The target is a bacterial nucleotidyltransferase.

Target sequence: MILPKREDVYHKIQLYRLLTAVLDSKLVSKSAFFKGGTAASMLGYLDRFSLDLDFDLKKGIALKKIDTELKKIFNKLDMRIDKKSSKTLYYVLKYESKPGLRNAIKLSFIPLEFKGNDYKPHYLPEIDRYANCQTVETMFGNKLVALTDRYKKTKTIAGRDLYDIHHFFTQGYKYNAKIISERTKKSVGSYLKELIDFIKDKVTEKTINEDLSYLLPPEKFNKIRKTLKNETLIFLNDEIQRII

Starting nanobody, numbered sequentially along the chain: QVQLQESGGGLVQAGGSLTLSCAVSGLIFDRYRMGWFRQAPGKEREFVAAISRTGDSTYYTDSVKGRFTISRDNAKNTVFLQMNSLKPEDTAVYYCAAMDAASDYPPYDDLAYIYWGQGTQVTVSS

Every structure and every effect on binding described here comes from computation, not experiment.

## Across CDR2 and CDR3

What happens with R53->F, A101->Q, D104->W and D110->I? The binder's R53 hydrogen-bonds to target S213 and, like A101, rests against target Y214. D104 forms salt bridges with target R150 and R160, and D110's backbone bonds to target K83.

The mutant is strongly disfavored by the calculation, which cannot place it reliably. Trading polar contacts for bulky hydrophobic groups may be responsible, but no substitution can be singled out.

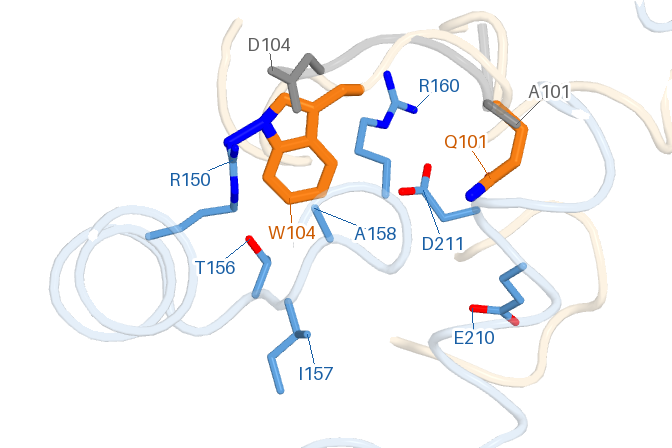
D104->W and A101->Q near target R150, R160 and E210, with old side chains gray, new ones orange and target residues blue. Each close-up shows one of several predicted models, with close polar atoms joined by dashes; a bond that most other predictions lack is treated as absent in the text.

## Positions 105 and 111

How do Y105->K and L111->F fare? Y105 hydrogen-bonds to target Y90 and lies against it and K106, while L111 touches target K83 and Y90.

The pair is predicted to be beneficial and becomes the baseline. K105 keeps only the K106 contact, but F111 spreads across target K83, K84, S85, Y90 and V92. The broader ring plausibly covers this patch better than leucine, though the two substitutions are not separated.

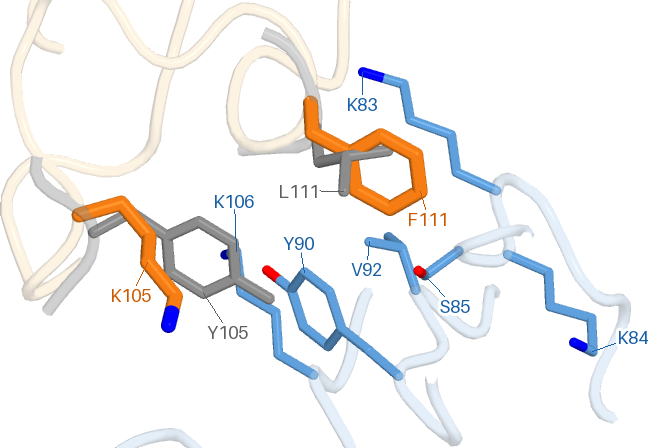
L111->F and Y105->K beside target K83, K84, S85, Y90, V92 and K106.

## Charge and bulk

What about R31->W, D100->I, A102->L and F111->E? R31 pairs with target E7 and touches Y214. D100 pairs with target R102 and touches L51. A102 sits against target L51 and Y214, and F111 covers the Y90 patch.

This mutant comes out far behind in the prediction, with no dependable binding mode. Lost salt bridges, crowding at 102 and a charge replacing the ring at 111 could all contribute.

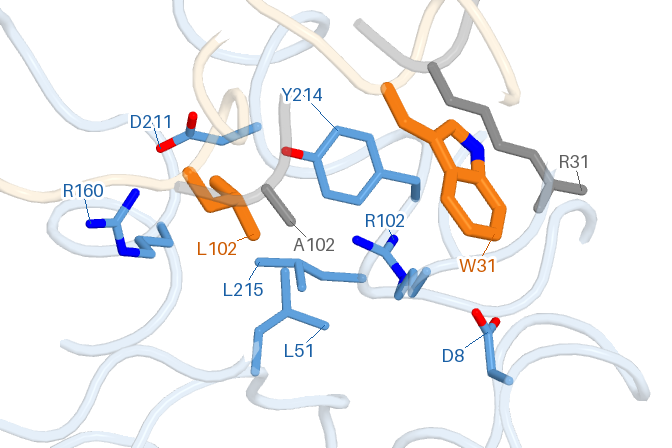
A102->L and R31->W near target L51, R102, R160 and Y214.

## Along CDR3

Does CDR3 accept D100->R, S103->Q, K105->I and D110->E? D100 has its salt bridge with target R102, K105 touches target K106, and the backbones of S103 and D110 bond to target R160 and K83, respectively.

The combination is expected to hurt badly, and its placement is uncertain. One suspect is R100, which would bring a positive charge to the target's arginine.

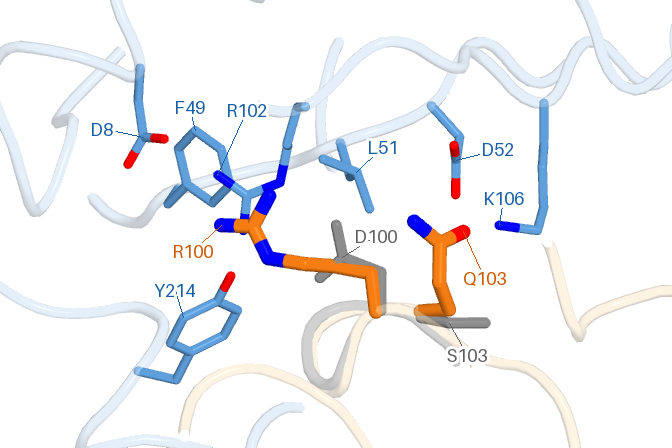
S103->Q and D100->R, laid onto the baseline's pose, near target L51, D52, R102 and K106.

## Positions 56, 57 and 108

What do D56->Q, S57->D and Y108->N do? D56 contacts target K206 and S57 hydrogen-bonds to target E210. Y108 leans on target T154 and bonds to the backbone of K153.

The calculation favors this mutant, and all three substitutions enter the baseline. Q56 stays against K206, N108 only grazes T154, and D57 sits near the like-charged E210, none of which explains a gain. The benefit may be indirect, since the binder's R53 and T54 form new hydrogen bonds with E210.

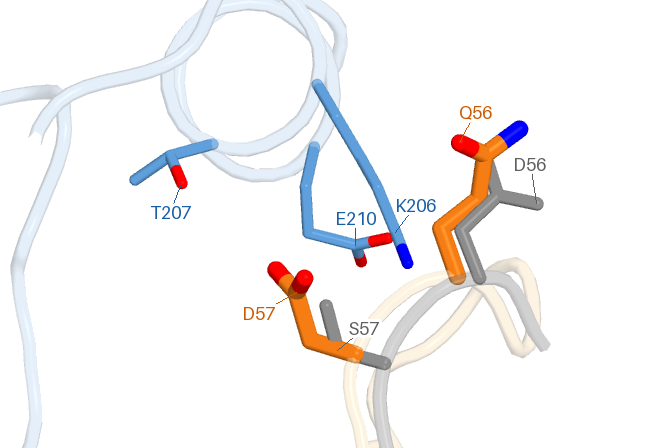
D56->Q and S57->D next to target K206, T207 and E210.

## Positions 52 and 100

Can the binder take S52->D and D100->Q? S52 hydrogen-bonds to target E210, and D100 still meets target L51 and R102.

The pair is predicted to be highly deleterious, leaving no trustworthy model of the complex. D52 would put an acid against an acid, and Q100 cannot form a salt bridge. Either might be enough.

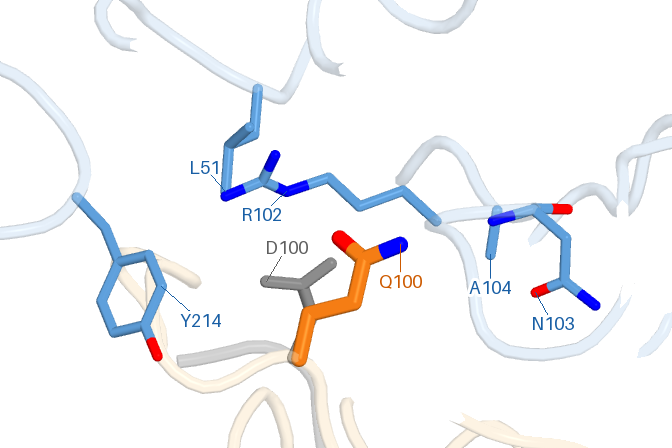
D100->Q among target L51, R102, N103 and Y214.

## Positions 57 and 103

What follows from D57->N and S103->G? D57 lies near the negative charge of target E210, and S103 bonds to target R160 through its backbone.

The result is predicted to be neutral, so the baseline stands. N57 bonds to the backbone of target K206, and G103 keeps the R160 bond, suggesting that the serine side chain is dispensable. Small shifts elsewhere may cancel: the binder's D104 gains a salt bridge with target R150, while A101 loses its bond to R160.

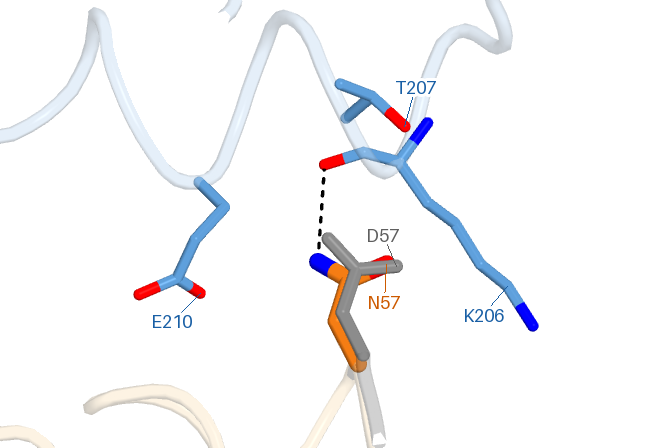
D57->N beside target K206, T207 and E210.

## Serines in CDR2

How does CDR2 respond to T54->S, Q56->S and D57->S? T54 hydrogen-bonds to target E210 and rests against it, Q56 touches target K206, and D57 is near E210.

The prediction is essentially unchanged, and the serines are not kept. S54 has no stable contact, while S56 and S57 just brush K206. These positions appear tolerant, although relief of the repulsion at 57 could mask a loss.

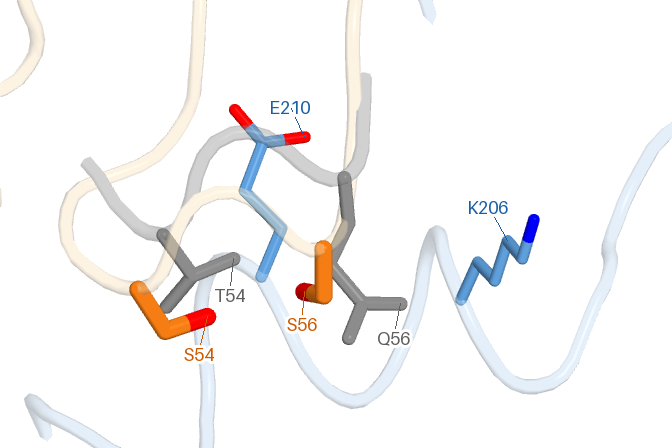
T54->S and Q56->S near target K206 and E210.

## One substitution in each loop

What is the effect of G26->R, Y59->L and D104->S? G26 skims target G100 and Y59 lies on target T156. D104 has a salt bridge with target R160 and a backbone bond to R150.

The mutant is heavily disfavored by the calculation. R26 adds no real contact, and L59 only grazes T156 and its neighbors. S104 keeps the backbone bond but loses the salt bridge, and the binder's A101 also loses its bond to R160. A looser hold on that arginine is a plausible cause.

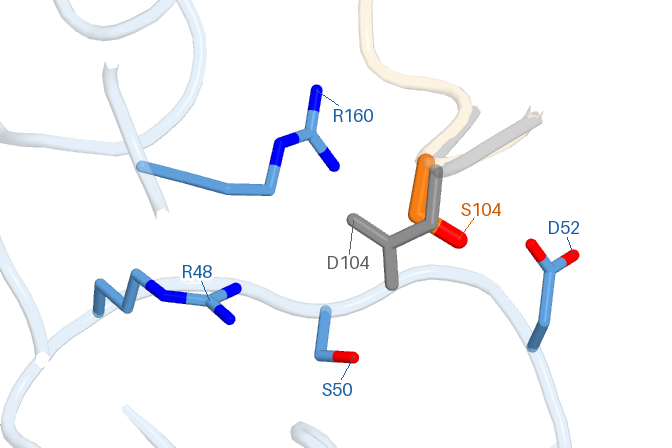
D104->S near target R48, S50, D52 and R160.

## Positions 103 and 104

And S103->G together with D104->N? Both original residues engage target R160, S103 through its backbone and D104 through its charge.

This mutant comes out behind in the prediction. N104 still touches R160 but has neither the salt bridge nor the bond to target R150, and G103 loses its hydrogen bond. Since S103->G was tolerated alongside D57->N, D104->N is the likelier culprit, even though asparagine nearly matches aspartate in shape.

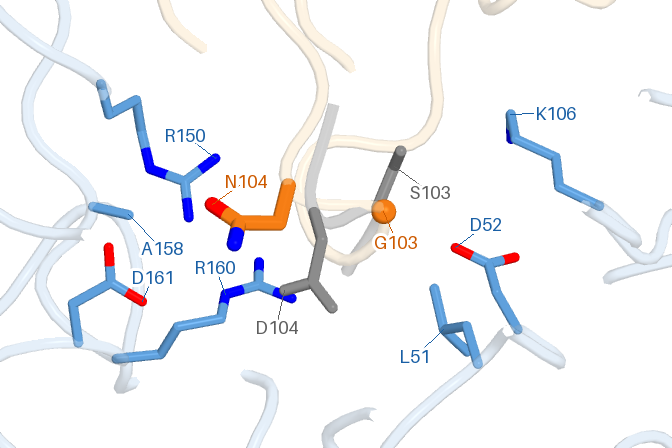
D104->N and S103->G near target L51, D52, R150 and R160.

## CDR1 with the CDR3 acids

Where do L27->F, R33->P, D104->E and D110->N lead? L27 has no lasting target contact, and R33 lies near the like-charged target R160. D104 pairs with that arginine, while D110's backbone bonds to target K83.

They are expected to hurt greatly, and the calculation settles on no convincing pose. Glutamate preserves the charge at 104, but its extra length may fit poorly. Proline at 33 could equally distort the nanobody's backbone.

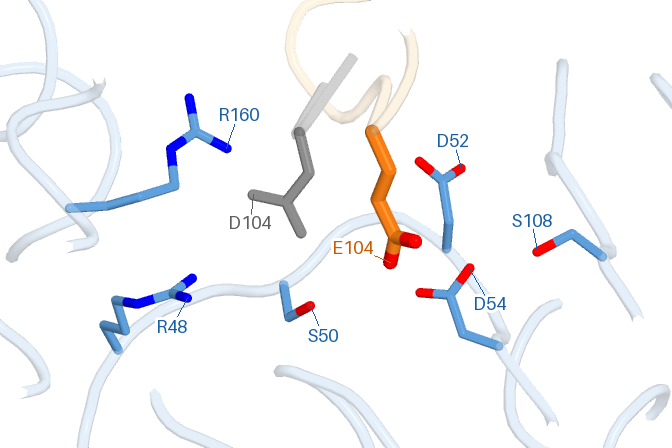
D104->E, laid onto the baseline's pose, near target D52, D54 and R160.

## Positions 31, 34, 105 and 107

What comes of R31->N, M34->Y, K105->R and P107->Y? R31 pairs with target E7 and touches Y214, but also lies near the like-charged K5. M34 makes no steady target contact, K105 now only skims target D54, Y90 and K106, and P107 rests on target T156.

The set is predicted to be beneficial and is carried into the baseline. N31 keeps Y214, shedding both the salt bridge and the repulsion. R105 lies against K106 despite their shared charge, Y107 stays on T156, and Y34 has no steady contact. Meanwhile, the binder's F111 loses touch with target V92. Larger side chains at 105 and 107 may fill the interface better, but the contacts give no clear explanation.

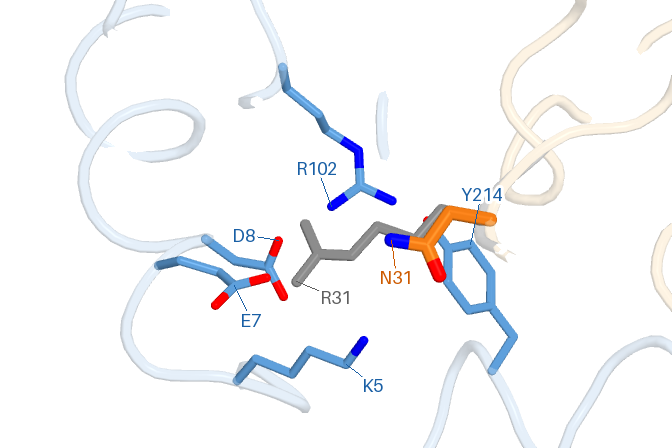
R31->N near target K5, E7 and Y214.

## Arginines and their neighbors

Is there room for R53->H, D100->N, R105->L and Y107->I? R53 hydrogen-bonds to target N209, E210 and S213 and lies along Y214. D100 pairs with target R102, R105 touches target K106, and Y107 touches target T156.

The prediction puts this mutant far behind, without a reliable placement. Histidine probably lacks the reach for arginine's bonding network, and N100 removes the charge facing R102.

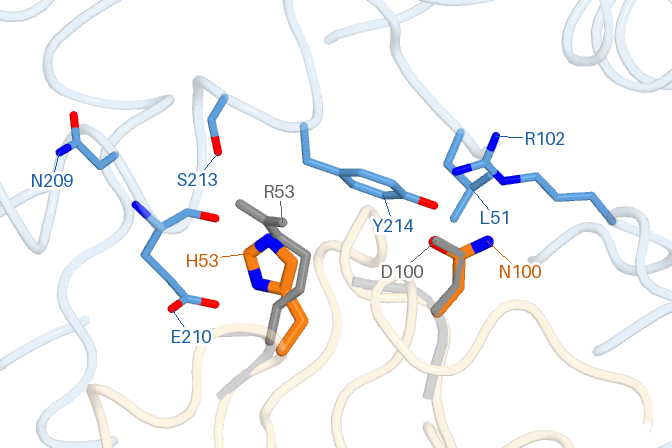
R53->H and D100->N, laid onto the baseline's pose, near target R102, E210, S213 and Y214.

## Moving charges in CDR3

How do S103->D, D104->Q, Y107->R and Y115->Q play out? The backbones of S103 and D104 bond to target R160 and R150, respectively. Y107 rests on target T156, and Y115 hydrogen-bonds to target N103.

The mutant is predicted to be strongly deleterious despite new salt bridges: D103 with target K106, and the binder's R107 and R33 with target E210. However, D103 also approaches the target's acidic D52, Q104 lacks aspartate's charge, and Q115 loses its hydrogen bond. The binder's S52, R53 and T54 each lose a bond to E210, so the new pairings may disturb CDR2's hold.

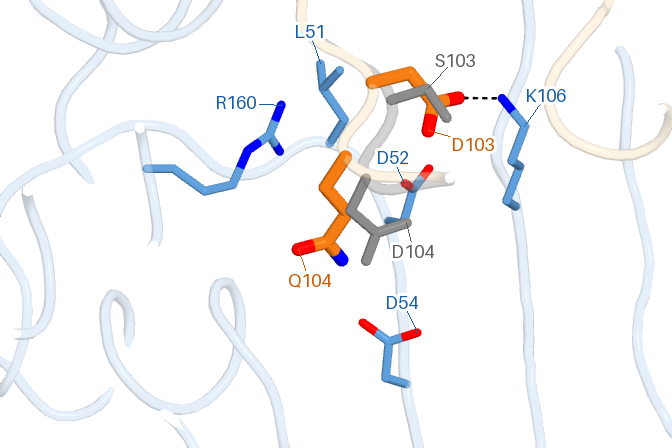
D104->Q and S103->D among target D52, D54, K106 and R160.

## Rings and prolines

What happens with L27->Y, Y59->H, P106->S and Y113->P? L27 grazes target G100, and Y59 grazes target K155 and T156. P106 rests on target T154, while Y113's backbone bonds to target K83.

The calculation disfavors this mutant by a wide margin, and the binder shifts on the target. Y27 settles against G100, but H59, S106 and P113 make only glancing contacts, and the bond to K83 disappears. Moving a proline within CDR3 may reshape the loop.

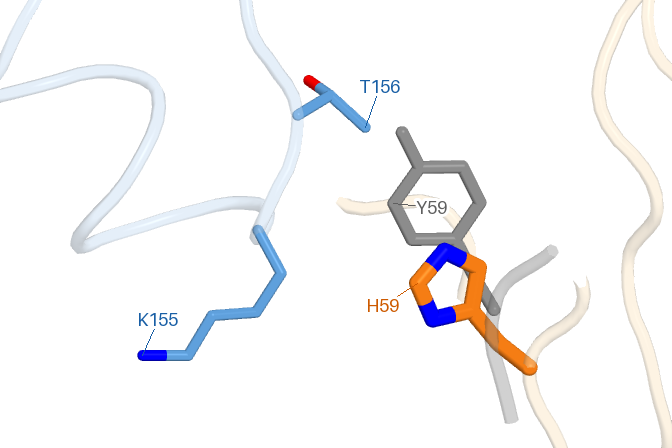
Y59->H beside target K155 and T156.

## What the target wants

The best design carries R31->N, M34->Y, D56->Q, S57->D, Y105->R, P107->Y, Y108->N and L111->F. It comes out far ahead of the start in the prediction, with a confidently modelled interface.

Final sequence: QVQLQESGGGLVQAGGSLTLSCAVSGLIFDNYRYGWFRQAPGKEREFVAAISRTGQDTYYTDSVKGRFTISRDNAKNTVFLQMNSLKPEDTAVYYCAAMDAASDRPYNDDFAYIYWGQGTQVTVSS

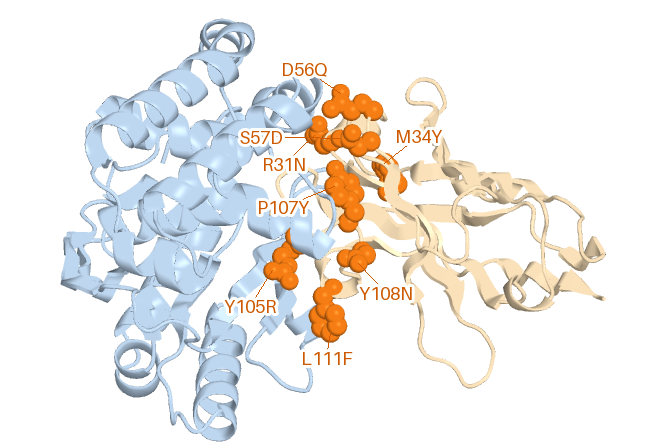
The final complex, with the target pale blue, the binder pale orange and side chains that differ from the start as orange spheres.

The predictions favor aspartate at binder positions 100 and 104. Every mutant replacing either falls behind, though always with other substitutions present. D100 pairs with target R102. D104 keeps a backbone bond to target R150, but its salt bridges vary between models and are absent from the final one, so shape may matter alongside charge. Between them, small residues at 101 to 103 let the backbone bond to target R160, with the alanines against target Y214.

In CDR2, the favored design has S52 hydrogen-bonding to target E210 and a long arginine at 53 reaching N209, E210, S213 and Y214. Positions 54, 56 and 57 tolerate serine. An aromatic ring at 111 suits the target's K83 to S85 stretch and Y90, while P106 and Y107 cover target T154 and T156.

The predictions argue against bulk at 101 to 104, acids at 52 or 111, and rearranging CDR3's prolines, although each warning rests on combined substitutions. Extra salt bridges alone do not ensure a better predicted binder.